The target is a SAM-dependent methyltransferase from Rhodococcus.

Target sequence: MDAHEWDLRYREEVPAPGSAPDPDVVEFVTALPAGRALDLGCGAGRHALWLALHAWQVHAVDFSTSALAAAVRAASPLPRATRDRLTWVDADVTTVEYRPEYDLVLVCDLHLLPESRRGLLRRAAGALRPGGTLIARTETIREEETGTHGSPCTPEELADDVRDLVTIVASRPASVETPAGIAGTGPHQPRAGALLVAFRRSVGS

Starting nanobody, numbered sequentially along the chain: QVQLVESGGGLVQVGGSLRLSCVVSGSIDSYSSLGWYRQAPGKRREMVADINPRGPEFYAGSVKGRFTISRDNAKKTSYLQMNNVKPEDTGVYYCRLLQDDIYWGQGTQVTVSS

Predicted starting complex, target first:
């Protein structure tokens, strides 16, 4: 099933327009066989819901009670089989123990300082089965959102956090989401975040 | 109306054991998540353990190996077995149900004394 066919079927089942999954996530996940996914920092569930609609068993973790309540409500009209594939955990993603059993781990919309980001990414890589895929993406950054340091995480900095644990597939600027029919040609466009896609090599093969 | 009632809290000696129970009254869905959270004085409420209807269980790193969460779906009950308790386990323990919304119990006090 290609991404276009996926989007057509997905469109009728998506709870709300603002809950669309990240295009980078769709691009890389569509090539994977469905399995067990861990969504770290899932927010209101845009990726978790999309994954569950596409046959993934999803464990979604976020520390925001209000975001998870919104995610649960967004899931309520979905088919029972889809809802049964979703597990929501209200926790700080850095405090939960993750077993190395996931085929896919998502770490999207990062807001962490470098040391905490490195720690979380290394825990995320450790949650993968051999051959599992890690997708990490920092959020699109505006100057007022970067704090006093002012520098967004670069693709190379993101890759460096896990380079010794994974084989890197992509390390580049994240795709910028632009509303339909509006070109991103203005002088004050949001800065793209960093994207990392990597996999954990199979042991002993 | 969904309601959660915790029981089993109390005073326990360091290194001892305690079992908490949470009974859900009302409707519980097949996809529901049952969890235990705790709040120490002056700190934020934190996840201790969570379990979905078919497993797996999730644990905070601070309690893994010492605490075990389980559920009895027929009785609509979640259990938290607390072994080898430490002073930092002191706090109010809340049962949580996550399904069509988030439901909290009133909490049960656990106090670990040396």
């Amino acid at each position: 099933m290609d991404a276009h066919e996926w989007d057509l079927r997905y469109r009728e089942e998506v709870p709300a327009p603002g809950s669309a999954p990240d295009p980078d996530v769709v691009e890389f996940v569509t090539a994977l066989p469905a399995g067990r996914a861990l969504d770290l920092g899932c927010g209101a569930g845009r990726h978790a819901l999309w994954l569950a609609l596409h046959a993934w068993q999803v464990h979604a973790v976020d520390f925001s009670t209000s975001a998870l309540a919104a995610a649960v409500r967004a899931a309520s009209p979905l088919p029972r089989a889809t809802r049964d594939r979703l597990t929501w955990v209200d926790a700080d993603v850095t405090t939960v123990e993750y077993r190395p059993e996931y085929d896919l781990v998502l770490v999207c919309d990062l807001h962490l300082l470098p040391e905490s980001r490195r720690g979380l990414l290394r825990r995320a890589a450790g949650a993968l089965r051999p051959g599992g895929t890690l997708i990490a993406r920092t959020e699109t950054i505006r100057e007022e959102e970067t704090g006093t340091h002012g520098s967004p995480c670069t693709p190379e900095e993101l890759a460096d956090d896990v380079r010794d644990l994974v084989t890197i597939v992509a390390s580049r600027p994240a795709s910028v989401e632009t509303p339909a029919g509006i070109a991103g040609t203005g002088p004050h466009q949001p800065r793209a975040g960093a994207l990392l896609v990597a996999f954990r090599r199979s042991v002993g093969s | 109306q969904v309601q959660l009632v915790e029981s089993g809290g109390g005073l326990v000696q360091v290194g001892g054991s305690l079992r908490l129970s949470c009974v859900v009254s009302g409707s519980i869905d097949s996809y529901s998540s049952l969890g235990w959270y705790r709040q120490a004085p002056g700190k934020r409420r934190e996840m201790v353990a969570d379990i979905n209807p078919r497993g797996p269980e999730f644990y905070a790193g601070s309690v893994k190996g010492r605490f075990t969460i389980s559920r009895d779906n027929a009785k609509k009950t979640s259990y938290l077995q607390m072994n080898n308790v430490k002073p930092e386990d002191t706090g109010v323990y809340y049962c949580r149900l996550l399904q069509d919304d988030i439901y909290w119990g009133q909490g049960t006090q656990v106090t670990v004394s040396s």

All structures and binding outcomes here are computational predictions, and none has been measured.

## Round 1

Q: Does F to W at binder position 58 compromise binding?

A: Yes, predicted binding is compromised. In CDR2, F58 lies against the target's H59, T87, V89 and V96. The variant cannot be placed reliably, perhaps because the larger ring does not fit. The starting design remains the parent sequence.

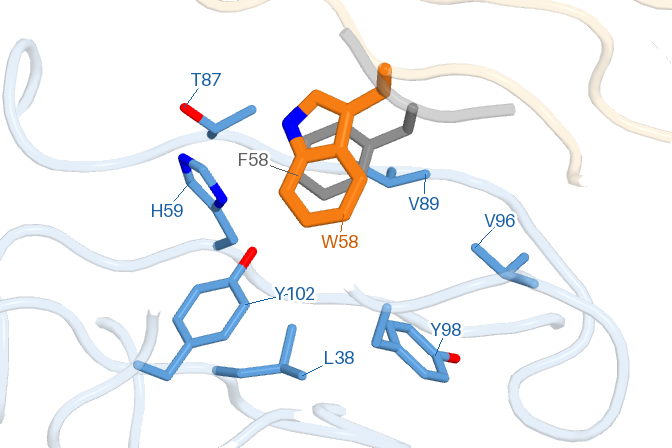
F to W at position 58 near target H59, V89 and V96, with the old side chain gray, the new orange and target residues blue. In every panel, a dashed line is a polar contact in that particular model; the text counts only contacts that most of the models share.

## Round 2

Q: Should Y to M at position 31 with F to Y at 58 be avoided?

A: Yes, predicted binding drops sharply. The pair removes a CDR1 ring resting on target R83 and adds a hydroxyl beside target valines. Either could be costly, and no dependable pose emerges to separate them.

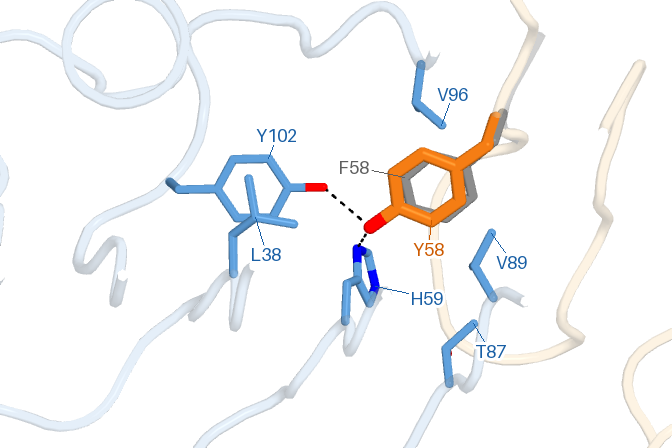
F to Y at position 58, with target H59, V89 and V96.

## Round 3

Q: How do S to R at position 33 and R to W at 96 alter recognition of the target?

A: Modelled recognition worsens greatly. Binder S33 (CDR1) and R96 (CDR3) both graze target W88, and R96 also brushes target D90. Crowding or a lost charge attraction may be responsible, but the variant's placement is uncertain.

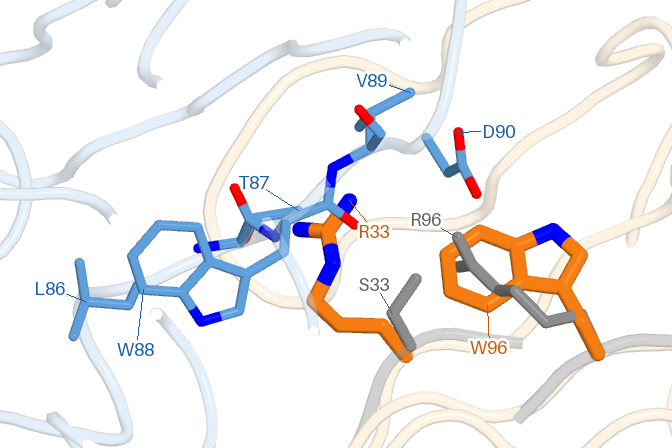
S to R at position 33 and R to W at 96, laid onto the earlier pose near target W88 and D90.

## Round 4

Q: Do S to Y at position 30 and P to L at 56 reduce binding?

A: Yes, by a wide predicted margin. Binder S30 (CDR1) hydrogen-bonds to target D84, and P56 (CDR2) rests on target H59. No trustworthy pose results, possibly because tyrosine is too bulky or the loop needs proline's rigidity.

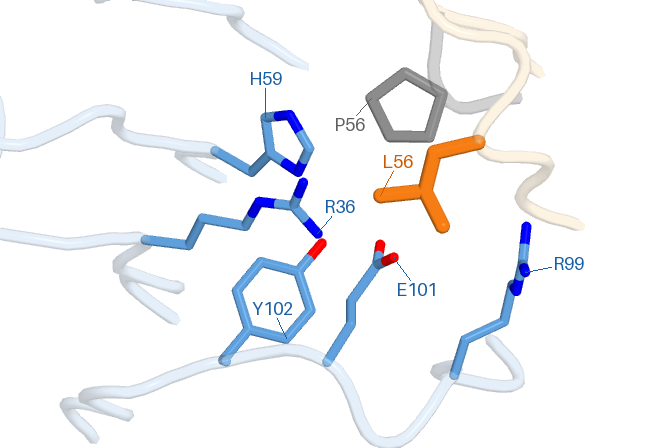
P to L at position 56, with target R36, H59 and R99.

## Round 5

Q: Does Y to W at position 31 compromise binding?

A: No, predicted binding is intact. The larger ring keeps the contact with target R83 and reaches D84 too. This spot seems to accept either aromatic, and the parent sequence stays.

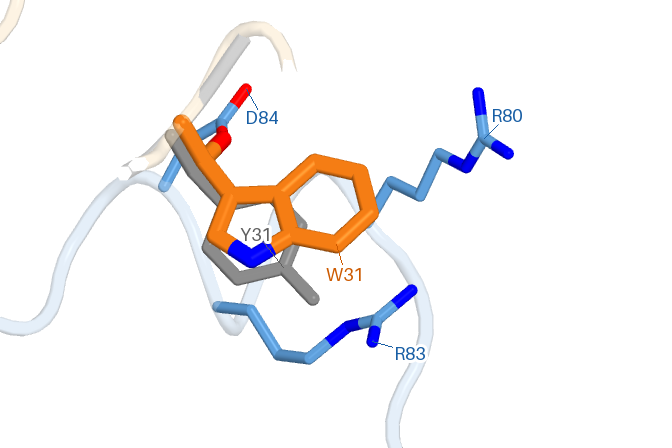
Y to W at position 31 near target R83 and D84, with the old binder laid onto the new pose.

## Round 6

Q: Should F to Y at position 58 with D to L at 101 be avoided?

A: Yes, expected binding falls steeply. Leucine cannot keep the salt bridge from D101 (CDR3) to target R73, and the pose becomes unreliable. Tyrosine at 58 is again a suspect, though it has not been tested alone.

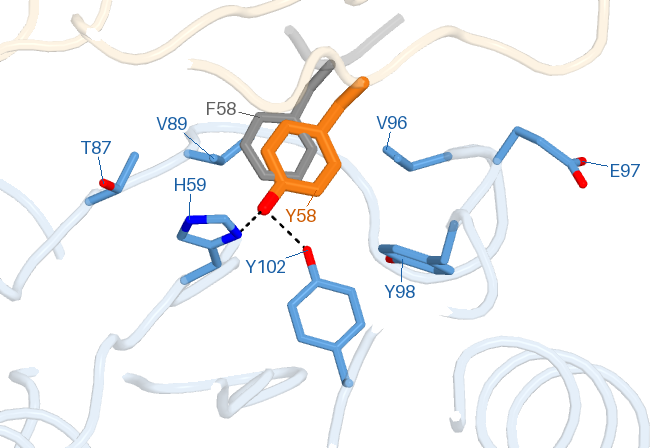
F to Y at position 58, with target H59, T87 and V89.

## Round 7

Q: How do N to S at position 52 and I to M at 102 alter recognition?

A: Predicted recognition is essentially unchanged. In CDR2, serine still touches target T87 but loses asparagine's hydrogen bond. In CDR3, methionine keeps target T65 and lets go of A69. Neither lost contact appears essential, and the pair is not kept.

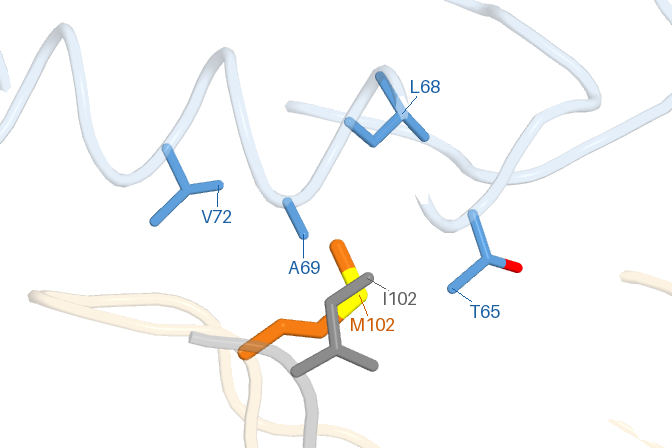
I to M at position 102, with target T65 and A69.

## Round 8

Q: Does D to T at position 50 reduce binding?

A: No, it increases predicted binding. In CDR2, aspartate only skims target W88 and threonine only skims V89, while framework Y37 gains a hydrogen bond to target D90. Removing a charge beside these nonpolar side chains plausibly helps. This variant becomes the parent sequence.

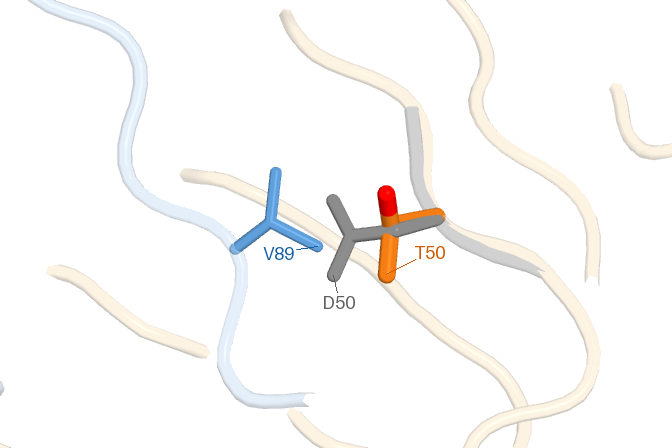
D to T at position 50 near target V89, with the old binder laid onto the new pose.

## Round 9

Q: Do S to L at position 33 and F to L at 58 compromise binding?

A: Yes, severely in the prediction. Binder L33 settles against target T87 and W88, but L58 retains only H59, losing V89 and V96. Leucine may be too small to replace the ring, although position 33 could share the blame.

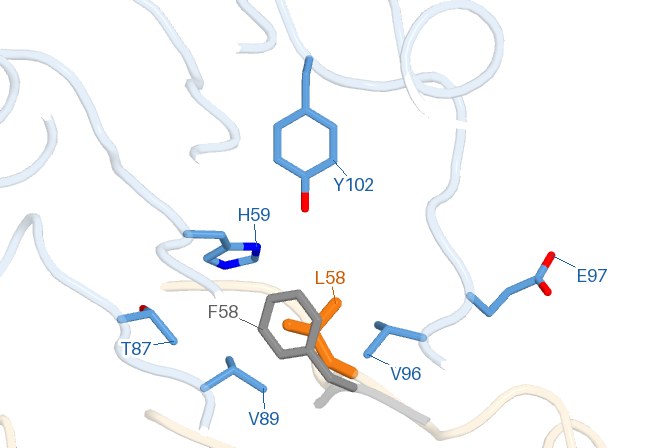
F to L at position 58, with target H59, V89 and V96.

## Round 10

Q: Should N to P at position 52 with E to D at 57 be avoided?

A: No, the pair boosts predicted binding and is carried forward. In the parent sequence, N52 only grazes target T87, whereas proline lies against both T87 and H59. Binder D57 edges toward target R99, where E57 had no stable partner.

Elsewhere in CDR2, the R54 backbone bonds to target H59, and P56 gains target R36 and R99, while binder I102 loses target T65. Proline may brace the loop in a useful shape, but neither substitution is isolated.

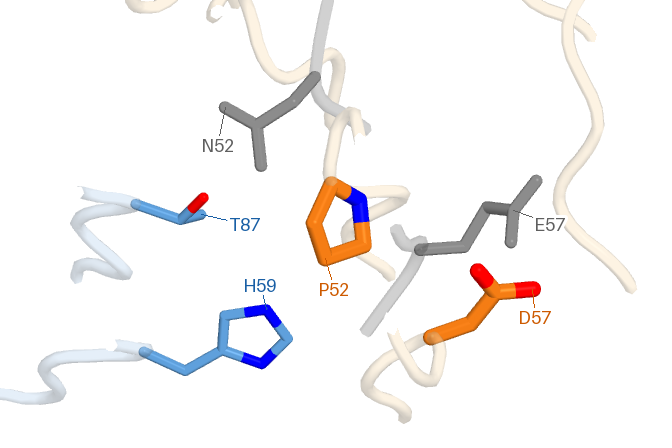
N to P at position 52 and E to D at 57, with target H59 and T87.

## Round 11

Q: How do G to Y at position 55 and Y to R at 59 alter recognition?

A: Computed recognition worsens. In CDR2, Y55 packs and hydrogen-bonds with target E101, where glycine merely brushed R36 and H59. Binder R59 keeps the backbone bond to target E97 and adds a salt bridge there, and binder D57 pairs with target R99. However, R59 also approaches that positive R99, and binder P56 loses target R36. These costs may outweigh the gains.

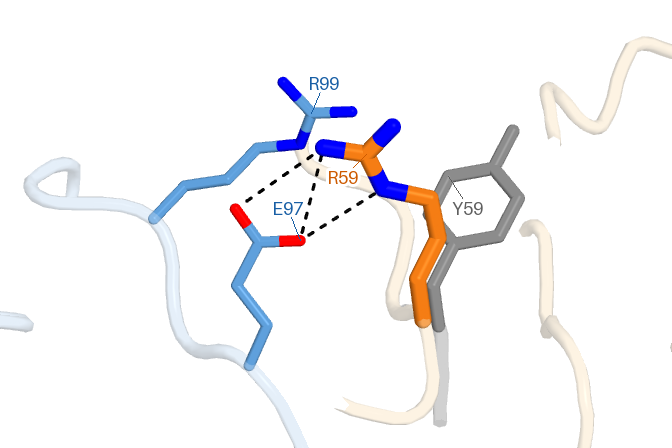
Y to R at position 59, with target E97 and R99.

## Round 12

Q: Do S to Q at position 33 and D to L at 101 reduce binding?

A: Yes, the predicted reduction is large. Glutamine packs against target T87 and W88 and bonds to the W88 backbone, while L101 loses aspartate's faint touch on target V72. Binder P52 loses target H59, and P56 loses R36 and R99. A bigger residue at 33 may displace CDR2, though L101 remains a suspect.

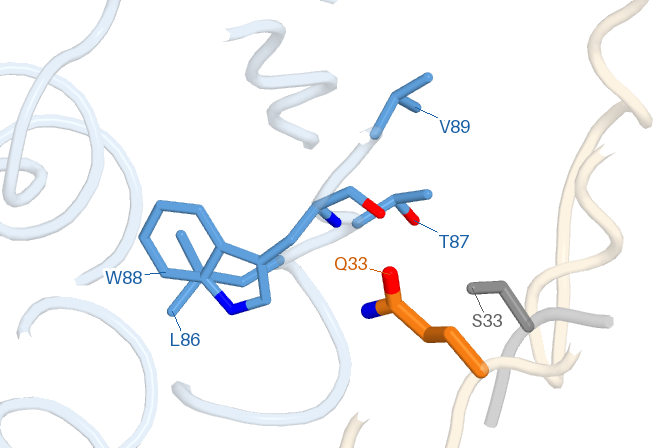
S to Q at position 33, with target T87 and W88.

## Round 13

Q: Does D to R at position 57 compromise binding?

A: Yes, modelled binding weakens. Both side chains make only marginal contact with target R99, so the contacts explain little. Repulsion between the arginines is a reasonable guess.

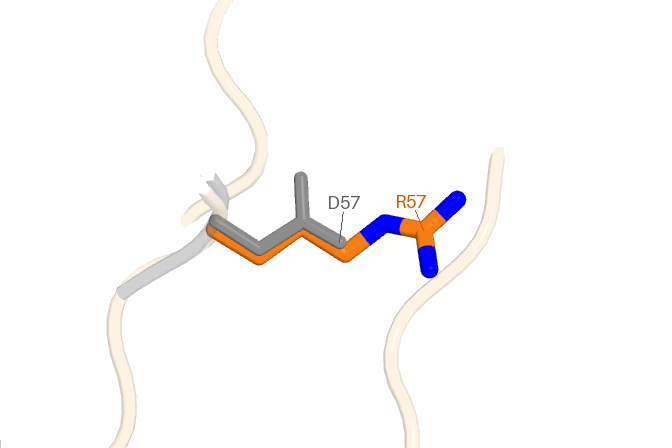
D to R at position 57, with no target residue close enough to draw.

## Round 14

Q: Should Y to N at position 59 with D to N at 101 be avoided?

A: Not necessarily; the pair is predicted to be neutral and is not kept. The bond from binder position 59 to target E97 survives, as suits a link between backbones. Binder N101 drifts from target V72, while D57 gains a salt bridge to target R99.

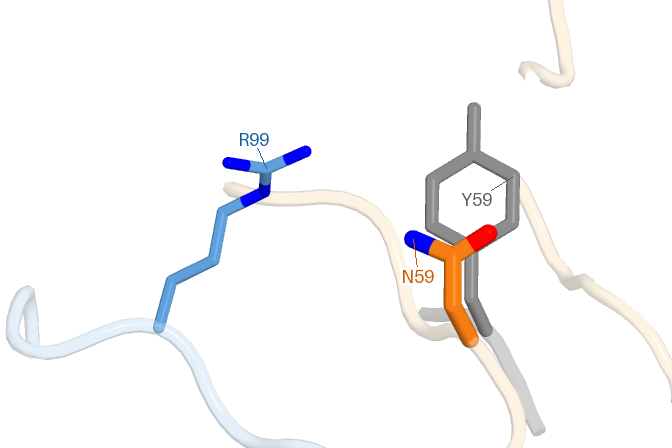
Y to N at position 59, with target R99.

## Round 15

Q: How do L to M at position 98 and I to F at 102 alter recognition?

A: Predicted recognition improves, giving a new parent sequence. In CDR3, L98 lies on target V72 and W88, whereas methionine stretches along W88, V89 and D90. Binder I102 only grazes target A69 and V72, but phenylalanine covers both, plus T65 and L68.

Binder S33 also gains a bond to the target's W88 backbone, and F58 reaches target V61. The pair probably shares the work, with a flexible chain on the strand and a broad ring on the helix.

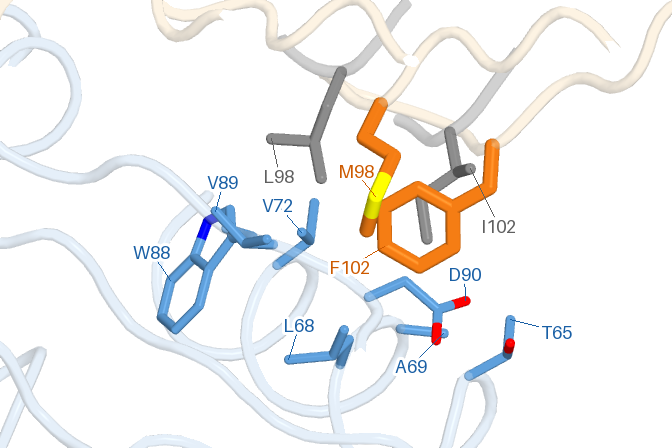
L to M at position 98 and I to F at 102, with target L68, V72, W88 and D90.

## Round 16

Q: Do R to F at position 54 and G to K at 55 reduce binding?

A: No, predicted binding holds, and the parent sequence stays. Binder F54 keeps the backbone bond to target H59 and packs on Q57, V58, H59 and R85, but gives up arginine's bond to the D84 backbone. The K55 backbone bonds to target R36, and binder P53 gains target T87. Binder P56 loses target R36 and M98 loses V89, so gains and losses seem to cancel.

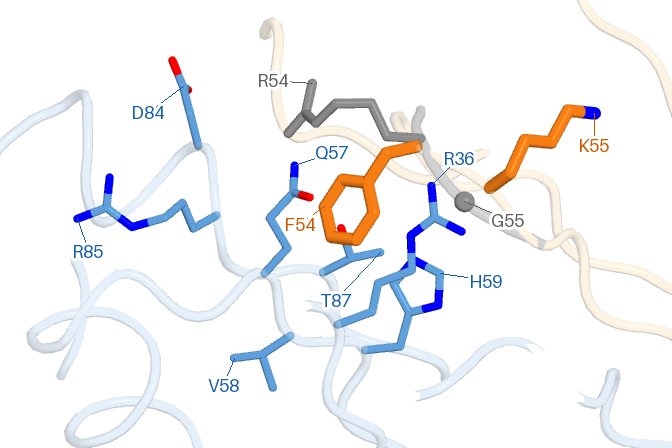
R to F at position 54 and G to K at 55, with target R36, Q57, H59 and D84.

## What the target wants

The best design comes from round 15 and carries T50, P52, D57, M98 and F102. Its interface is modelled with confidence, and it is predicted to bind far better than the start.

Final sequence: QVQLVESGGGLVQVGGSLRLSCVVSGSIDSYSSLGWYRQAPGKRREMVATIPPRGPDFYAGSVKGRFTISRDNAKKTSYLQMNNVKPEDTGVYYCRLMQDDFYWGQGTQVTVSS

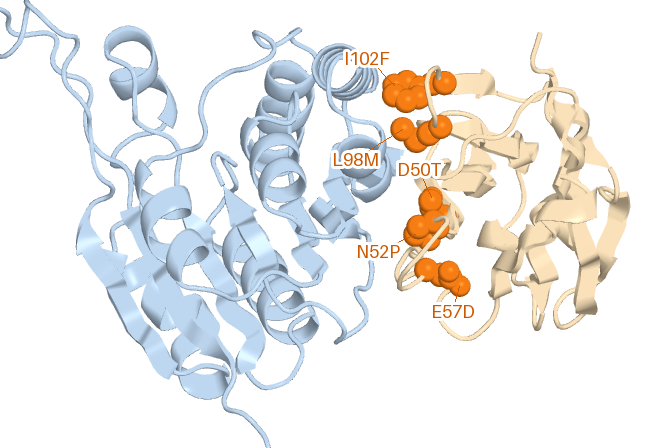
The final complex, with the target pale blue, the binder pale orange and substituted side chains as orange spheres.

The predictions favor largely nonpolar cover of the target's strands and neighboring helix. That means binder F58 against target L38, H59, V61, V89, V96 and Y98, prolines at 52 and 56 by target H59, and uncharged T50 on target V89. Framework M47 covers target A91 and V96, while M98 and F102 together span the W88 strand and the helix from T65 to V72.

Polar anchors complete the site: binder S30 and R54 to target D84, S33 to the W88 backbone, Y37 and R96 to D90, and backbone bonds from binder 59 and 61 to target E97 and T95.

The predictions disfavor tryptophan at binder position 58 and arginine at 57. On weaker evidence from paired substitutions, they also argue against tyrosine or leucine at 58, larger residues at 33, leucine at 101 and arginine at 59. Extra contacts alone do not ensure a predicted gain, especially when CDR2 loses its own.